Sequence variants of a minibinder against a bacterial DUF177 domain-containing protein

The target, a bacterial DUF177 domain-containing protein, had this sequence: MQIEFRKVPFTAKEFNVELDSVKLEGTFCKMSPTLAKVEATLVGSTSVDCCRCGAEYTINLNENLEFLLSNRVYEDESELENLVIEIENDMIDFDEIIESEISSIRSDYHICALCLENKDSIEKEY

The starting design was an 80-residue minibinder: NISAEEYWEMKFKEKVKGKKFNKETKEALKVLIPLYAEKLGFKAEREGKSDQQAIDNYFEGIPARFLLRMLFRQLKRLRQ

The two are predicted to dock like this:
């Protein structure tokens, strides 16, 4: 689902997207001529690799997301109290948003139950 | 020599060059550094590569917005 940024209403509009076994549902609206707000839930499951042993396993997702979309470049750190996503070509692409969020989650630190139970961790020397 | 943590932090800061973070966001980054150095260190060991090679491969092609999403996810965890 794509929408031109200039066509985003100031009243909340619903959206939903799905990728694999994950669904992102919520609302979006403009806050100003250069900012839109997204409030959504990310629900489902995805597979991840254990950071210690590399074993693949499934995690459940039930996350509340709030972030801003902008057609401008934001460089001031005071504006990073919320995640600001700079959009391209004046287009909001919700399929890209859910894909990017899943990819970010899969890149997080994950440890499987077996490795978590092991008190004798193998520490890499640096 | 530079540690895997120092190398990962250097590459992260290079990718997000031009962004300034407040104190709370910097604390979130401090939590991520050792976790990712460990993650990529174990990956390097499994693949028979150096820590720096694994870190270089991790940052290759990753846009700054991906790293910012990761950082803000950690920030949310600290606020809870």
């Amino acid at each position: 689902m794509q929408i031109e940024f200039r066509k985003v209403p100031f009243t909340a509009k619903e959206f939903n997207v799905e990728l694999d076994s994950v669904k992102l549902e919520g609302t979006f609206c403009k806050m100003s001529p250069t900012l839109a707000k997204v409030e959504a839930t990310l629900v489902g499951s995805t597979s991840v690799d254990c950071c210690r042993c590399g074993a693949e396993y499934t995690i459940n997702l039930n996350e509340n997301l709030e972030f801003l979309l902008s057609n401008r470049v934001y460089e001031d750190e005071s504006e990073l109290e919320n995640l600001v996503i700079e959009i391209e070509n004046d287009m909001i692409d919700f399929d890209e948003i859910i894909e990017s969020e899943i990819s970010s989650i899969r890149s997080d630190y994950h440890i499987c139950a077996l490795c978590l139970e092991n008190k004798d961790s193998i520490e890499k020397e640096y | 020599n530079i540690s895997a943590e120092e190398y990962w932090e250097m590459k992260f800061k290079e990718k997000v060059k031009g962004k300034k973070f407040n104190k709370e966001t910097k604390e979130a980054l401090k939590v991520l550094i050792p976790l990712y150095a460990e993650k990529l260190g174990f990956k390097a060991e499994r693949e028979g590569k150096s820590d720096q090679q694994a870190i270089d491969n991790y940052f290759e092609g990753i846009p700054a917005r991906f790293l910012l999403r990761m950082l803000f996810r950690q920030l949310k965890r600290l606020r809870q």

The site centred on a target helix carrying Ser100, Glu101, Ser103, Ser104 and Ser107, followed by Asp108 and Tyr109 in a loop. Binder helix 4 lay against this helix and reached the target loop around Leu83, while binder helix 2 met Tyr109 and the Cys51 to Cys53 loop. All structures and binding outcomes here were computed, not measured.

The first variant changed binder phenylalanine 66 to methionine in helix 4, where the ring had rested on target Ser103, Ser104 and Ser107. It came out about level in the prediction, so the start remained the running best. Met66 traded Ser107 for Ser100 and made a backbone hydrogen bond to Ser104, suggesting that the ring was dispensable.

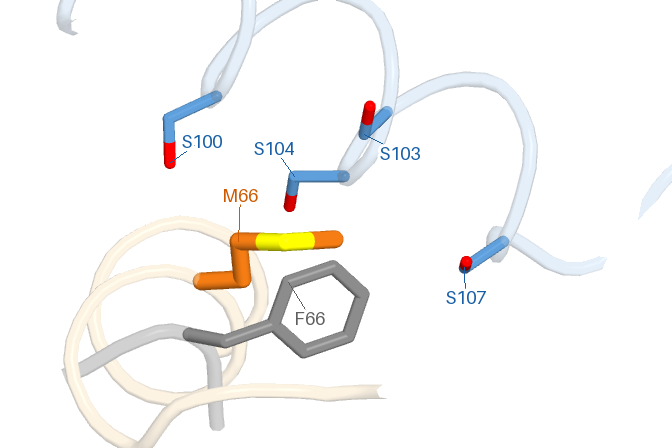
Phenylalanine 66 to methionine, with the old side chain gray, the new one orange, and target Ser100, Ser103, Ser104 and Ser107 blue. Here and below, any dashes link polar atoms that lie close in one sampled model; the text counts only contacts that most of the models share.

Next, binder glutamate 38 to phenylalanine was paired with arginine 73 to histidine. Glu38, in helix 2, had formed a salt bridge with target Arg52 and a hydrogen bond to Tyr109; Arg73, in helix 4, had bridged to target Glu101 and Asp108. The pair underperformed badly in silico and was dropped. The binder could not be placed reliably; losing complementary charges was a plausible cause, but neither mutation could be singled out.

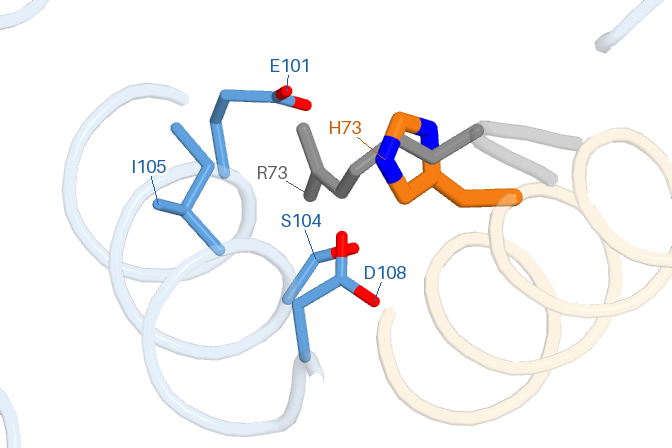
Arginine 73 to histidine, beside target Glu101, Ser104, Ile105 and Asp108.

Serine 3 to isoleucine altered a binder loop residue with no lasting target contact. The mutation was predicted to be harmless but offered no gain and was not kept. Ile3 also stayed clear of the target, which probably explained the tie.

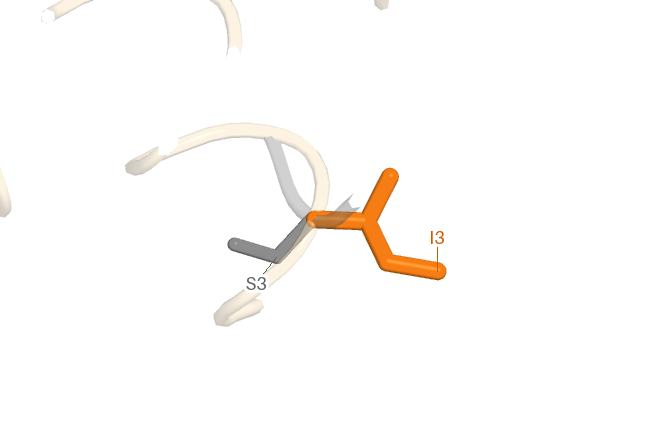
Serine 3 to isoleucine, with the old binder overlaid on the new pose and no target residue nearby.

Binder phenylalanine 66 to valine again replaced the ring lying on target Ser103, Ser104 and Ser107. This variant came out far ahead in the prediction and became the running best. Val66 sat against Ser100, Ser103 and Ser104, while binder Arg65 and Arg69 gained packing against target Glu96 and Ser100, respectively. Methionine had reached the same serines without benefit, so valine's compactness may have let the helices settle together.

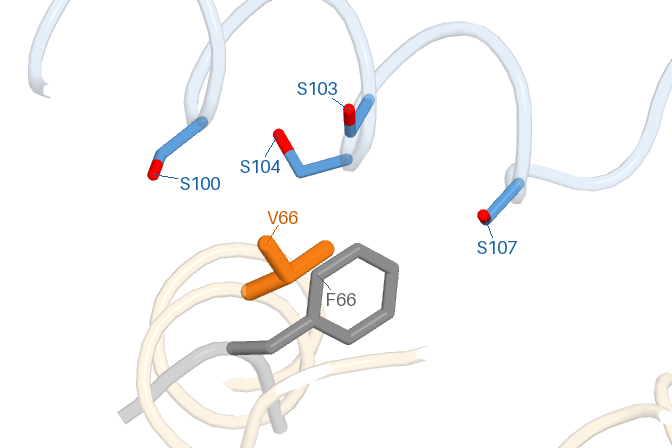
Phenylalanine 66 to valine, beside target Ser100, Ser103, Ser104 and Ser107.

On that background, binder phenylalanine 42 to serine came with arginine 69 to tryptophan. Phe42, in helix 2, had leaned on target Arg52; Arg69, in helix 4, had touched Ser100 and formed a salt bridge with Glu101. The result was a much poorer predicted binder. Ser42 only grazed target Cys51 and Arg52, while Trp69 spread across a patch including Phe67, Leu83 and Ile85. The added hydrophobic contact apparently could not offset the lost ring, the lost charge, or both.

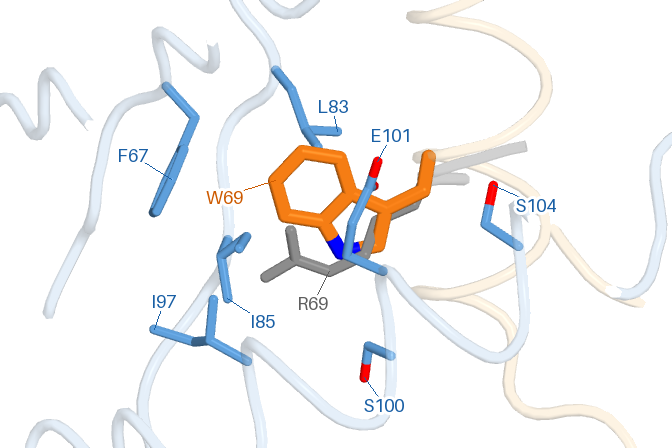
Arginine 69 to tryptophan, among target residues including Phe67, Leu83, Ile85 and Glu101.

Leucine 35 to glutamate changed a residue in binder helix 2 that lay against target Tyr109. The variant was expected to be a weaker binder. Glu35 hardly reached the tyrosine, and the salt bridges from binder Glu38 and Arg77 disappeared. A carboxylate probably covered the aromatic ring less well than leucine had.

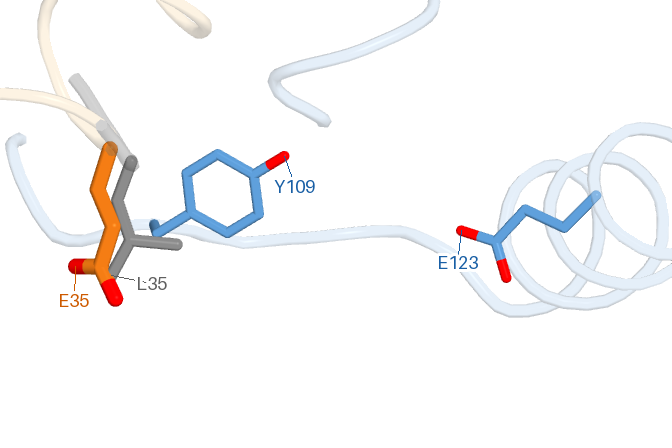
Leucine 35 to glutamate, beside target Tyr109 and Glu123.

Another variant combined binder leucine 35 to lysine with arginine 46 to lysine, both in helix 2. Leu35 had covered target Tyr109, while Arg46 had hydrogen-bonded to the Arg52 backbone and rested on Cys53. It fell far behind in the prediction. Lys35 still lay on Tyr109, but Lys46 only brushed Cys53 and Gly54, which pointed toward position 46 without isolating it.

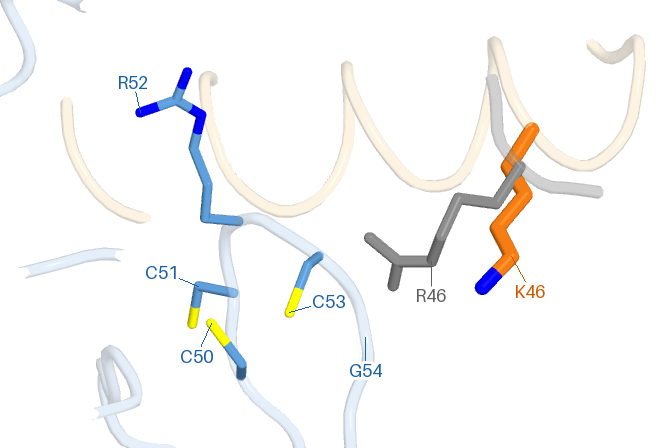
Arginine 46 to lysine in the paired variant, beside target Cys50 through Gly54.

Binder arginine 46 to lysine was then made alone, replacing the same contacts with target Arg52 and Cys53. It was predicted to be very harmful. Lys46 hydrogen-bonded to the Cys53 backbone instead. Since the charge was preserved, this loop seemed to favor arginine's longer reach and flat guanidinium group.

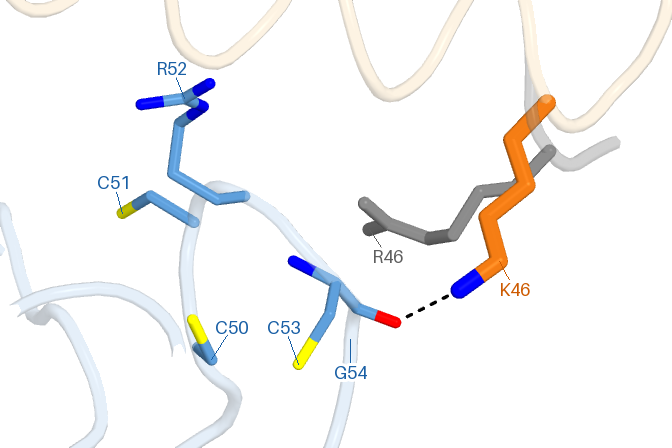
Arginine 46 to lysine alone, beside target Cys50 through Gly54.

Binder isoleucine 62 to threonine accompanied phenylalanine 72 to tyrosine. Ile62, in a loop, had skimmed target Ser107, and Phe72, in helix 4, had rested on Leu83. Predicted binding was about unchanged, and neither was kept. Thr62 made no persistent contact and Tyr72 stayed on Leu83, so the packing that mattered was probably preserved.

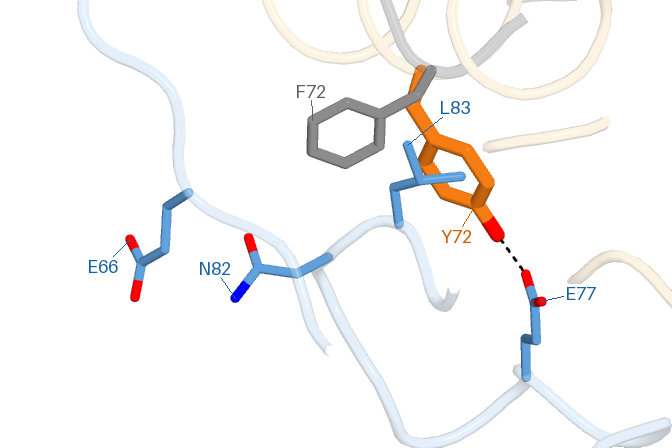
Phenylalanine 72 to tyrosine, beside target Glu66, Glu77, Asn82 and Leu83.

Binder arginine 73 to histidine followed by itself. In the running best, Arg73 formed salt bridges with target Glu63, Glu101 and Asp108, hydrogen-bonded to Ser104 and touched Ile105. The variant underperformed by a wide margin in silico. His73 retained only Glu101, through a hydrogen bond and packing. Shorter and mostly neutral, histidine presumably could neither span nor balance this acidic cluster.

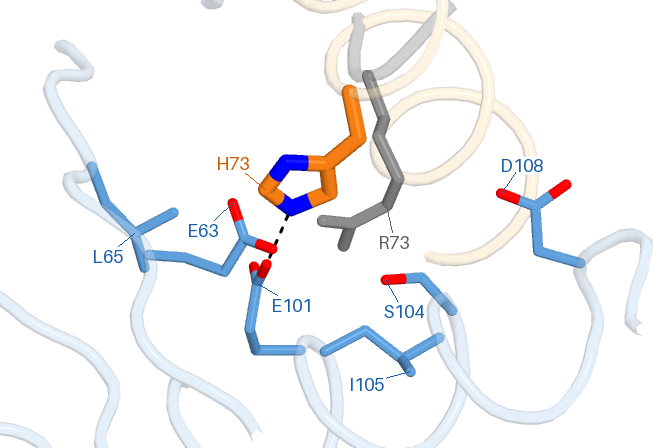
Arginine 73 to histidine, among target residues including Glu63, Glu101, Ser104 and Asp108.

Binder asparagine 22 to phenylalanine was combined with arginine 46 to serine. Asn22, in a loop, had lightly touched target Leu80, while Arg46 had held Arg52 and Cys53. This was expected to be a far weaker binder. No dependable arrangement of the complex emerged, so new contacts could not be read. Losing Arg46 was a reasonable suspect, though Phe22 may have contributed.

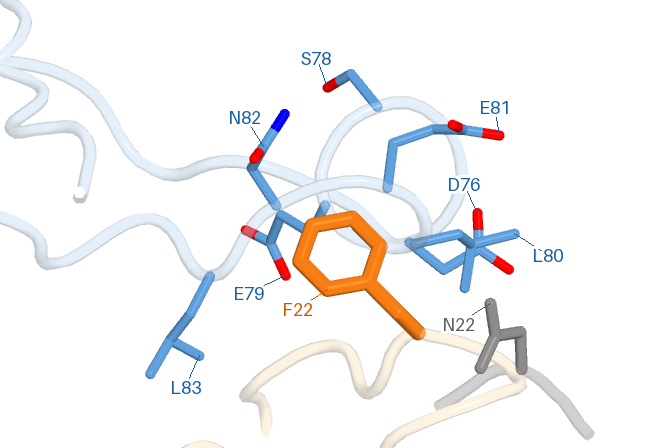
Asparagine 22 to phenylalanine, overlaid on the earlier pose beside target Asp76 and Ser78 through Leu83.

Binder arginine 46 to valine put a small branched residue where arginine had met the target's Arg52 backbone and Cys53. It came out far behind in the prediction. Val46 had no stable contact, consistent with a side chain too short to reach the loop and unable to donate hydrogen bonds.

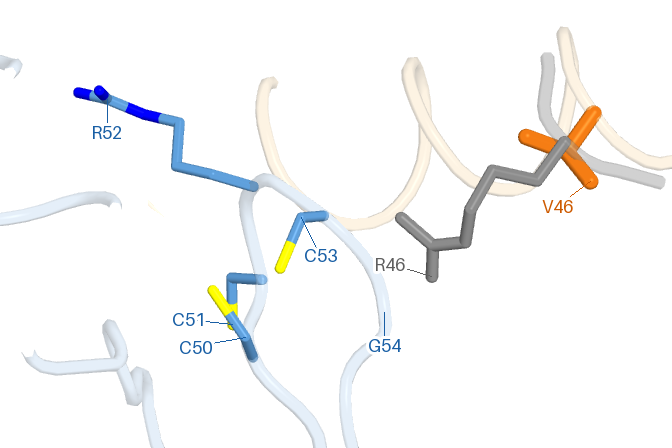
Arginine 46 to valine, beside target Cys50 through Gly54.

Lysine 39 to valine changed a residue in binder helix 2 that touched target Cys51 and Tyr109 and hydrogen-bonded to the backbone of Ser107 and Asp108. The mutation was predicted to be harmful. Val39 kept the packing but lost those bonds, and binder Glu38 lost its polar links to Arg52 and Tyr109. Lysine's amine probably helped anchor the end of the target helix.

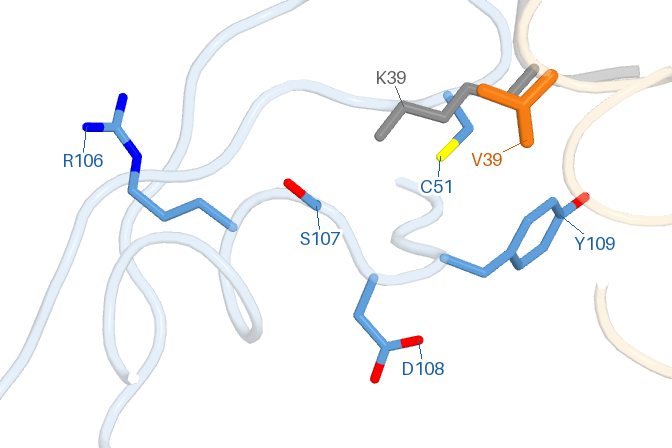
Lysine 39 to valine, beside target Cys51 and Arg106 through Tyr109.

Binder phenylalanine 42 to valine replaced the ring lying against target Arg52. This gave a much poorer predicted binder. Val42 still touched Arg52, so the contacts alone did not explain the drop; a broad ring may have covered the arginine better.

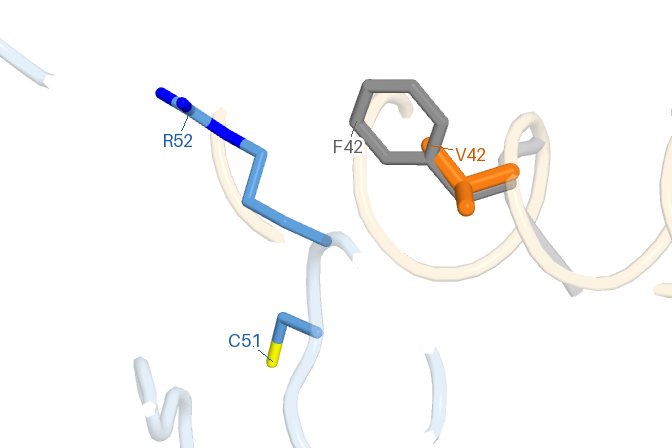
Phenylalanine 42 to valine, beside target Cys51 and Arg52.

Binder tyrosine 58 to phenylalanine came with arginine 65 to glutamate. Tyr58, in helix 3, had grazed target Ser107; Arg65, in helix 4, had formed a salt bridge with Glu96 and a hydrogen bond to Ser100. The pair outperformed the Val66 design in silico and became the running best. Phe58 still only skimmed Ser107, while Glu65 gave up Glu96, kept the Ser100 bond and lay against Ile85 and Ser100. That repacking may have helped, but neither mutation was tested alone.

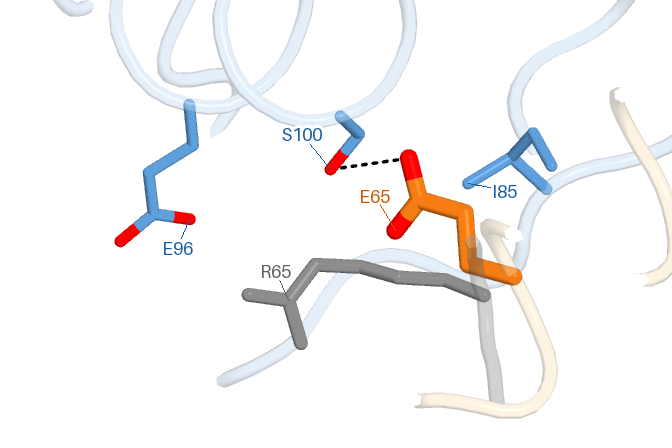
Arginine 65 to glutamate, beside target Ile85, Glu96 and Ser100.

Tyrosine 36 to glutamine replaced a ring in binder helix 2 that had pressed against and hydrogen-bonded to target Ser107 and Asp108. The variant was a better predicted binder and was kept. Gln36 retained only a hydrogen bond to the Ser107 backbone, and binder Lys39 lost its bond to Asp108, but binder Phe58 now settled onto Ser107. The slimmer side chain may have eased crowding there.

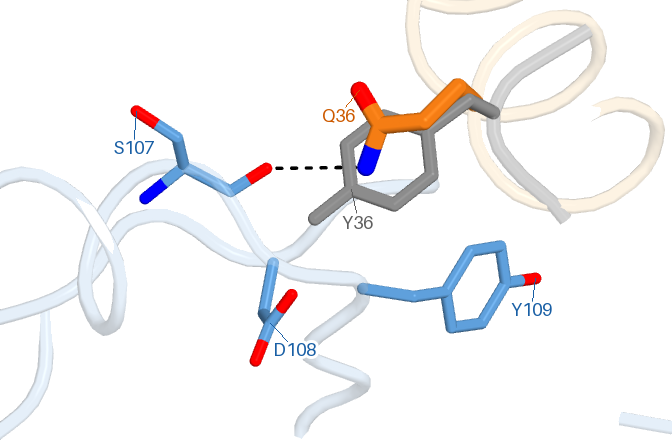
Tyrosine 36 to glutamine, beside target Ser107, Asp108 and Tyr109.

The overall best carried Gln36, Phe58, Glu65 and Val66 and came out far ahead of the start in the prediction, with a confidently modelled interface. Its sequence was: NISAEEYWEMKFKEKVKGKKFNKETKEALKVLIPLQAEKLGFKAEREGKSDQQAIDNFFEGIPAEVLLRMLFRQLKRLRQ

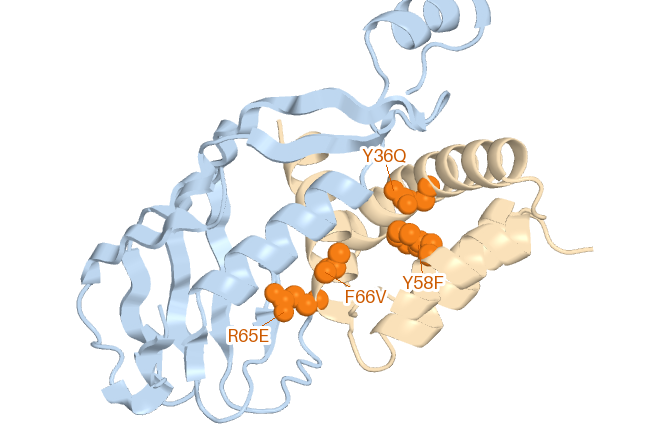
The final complex, with the target pale blue, the binder pale orange and the mutated side chains as orange spheres.

Overall, the predictions favored a binder that met the target's serine-rich helix with a compact valine at position 66 and its acidic cluster with arginine at 73. On binder helix 2, they favored leucine at 35 against target Tyr109, glutamine over tyrosine at 36, lysine at 39 for backbone hydrogen bonding, and phenylalanine at 42 with arginine at 46 against the target's Cys51 to Cys53 loop. Binder Phe58 and Glu65 were supported only as a pair. The changes to avoid were replacing binder Arg46, even with lysine, putting histidine at 73, shrinking Phe42, removing the amine at 39 and placing an acid at 35.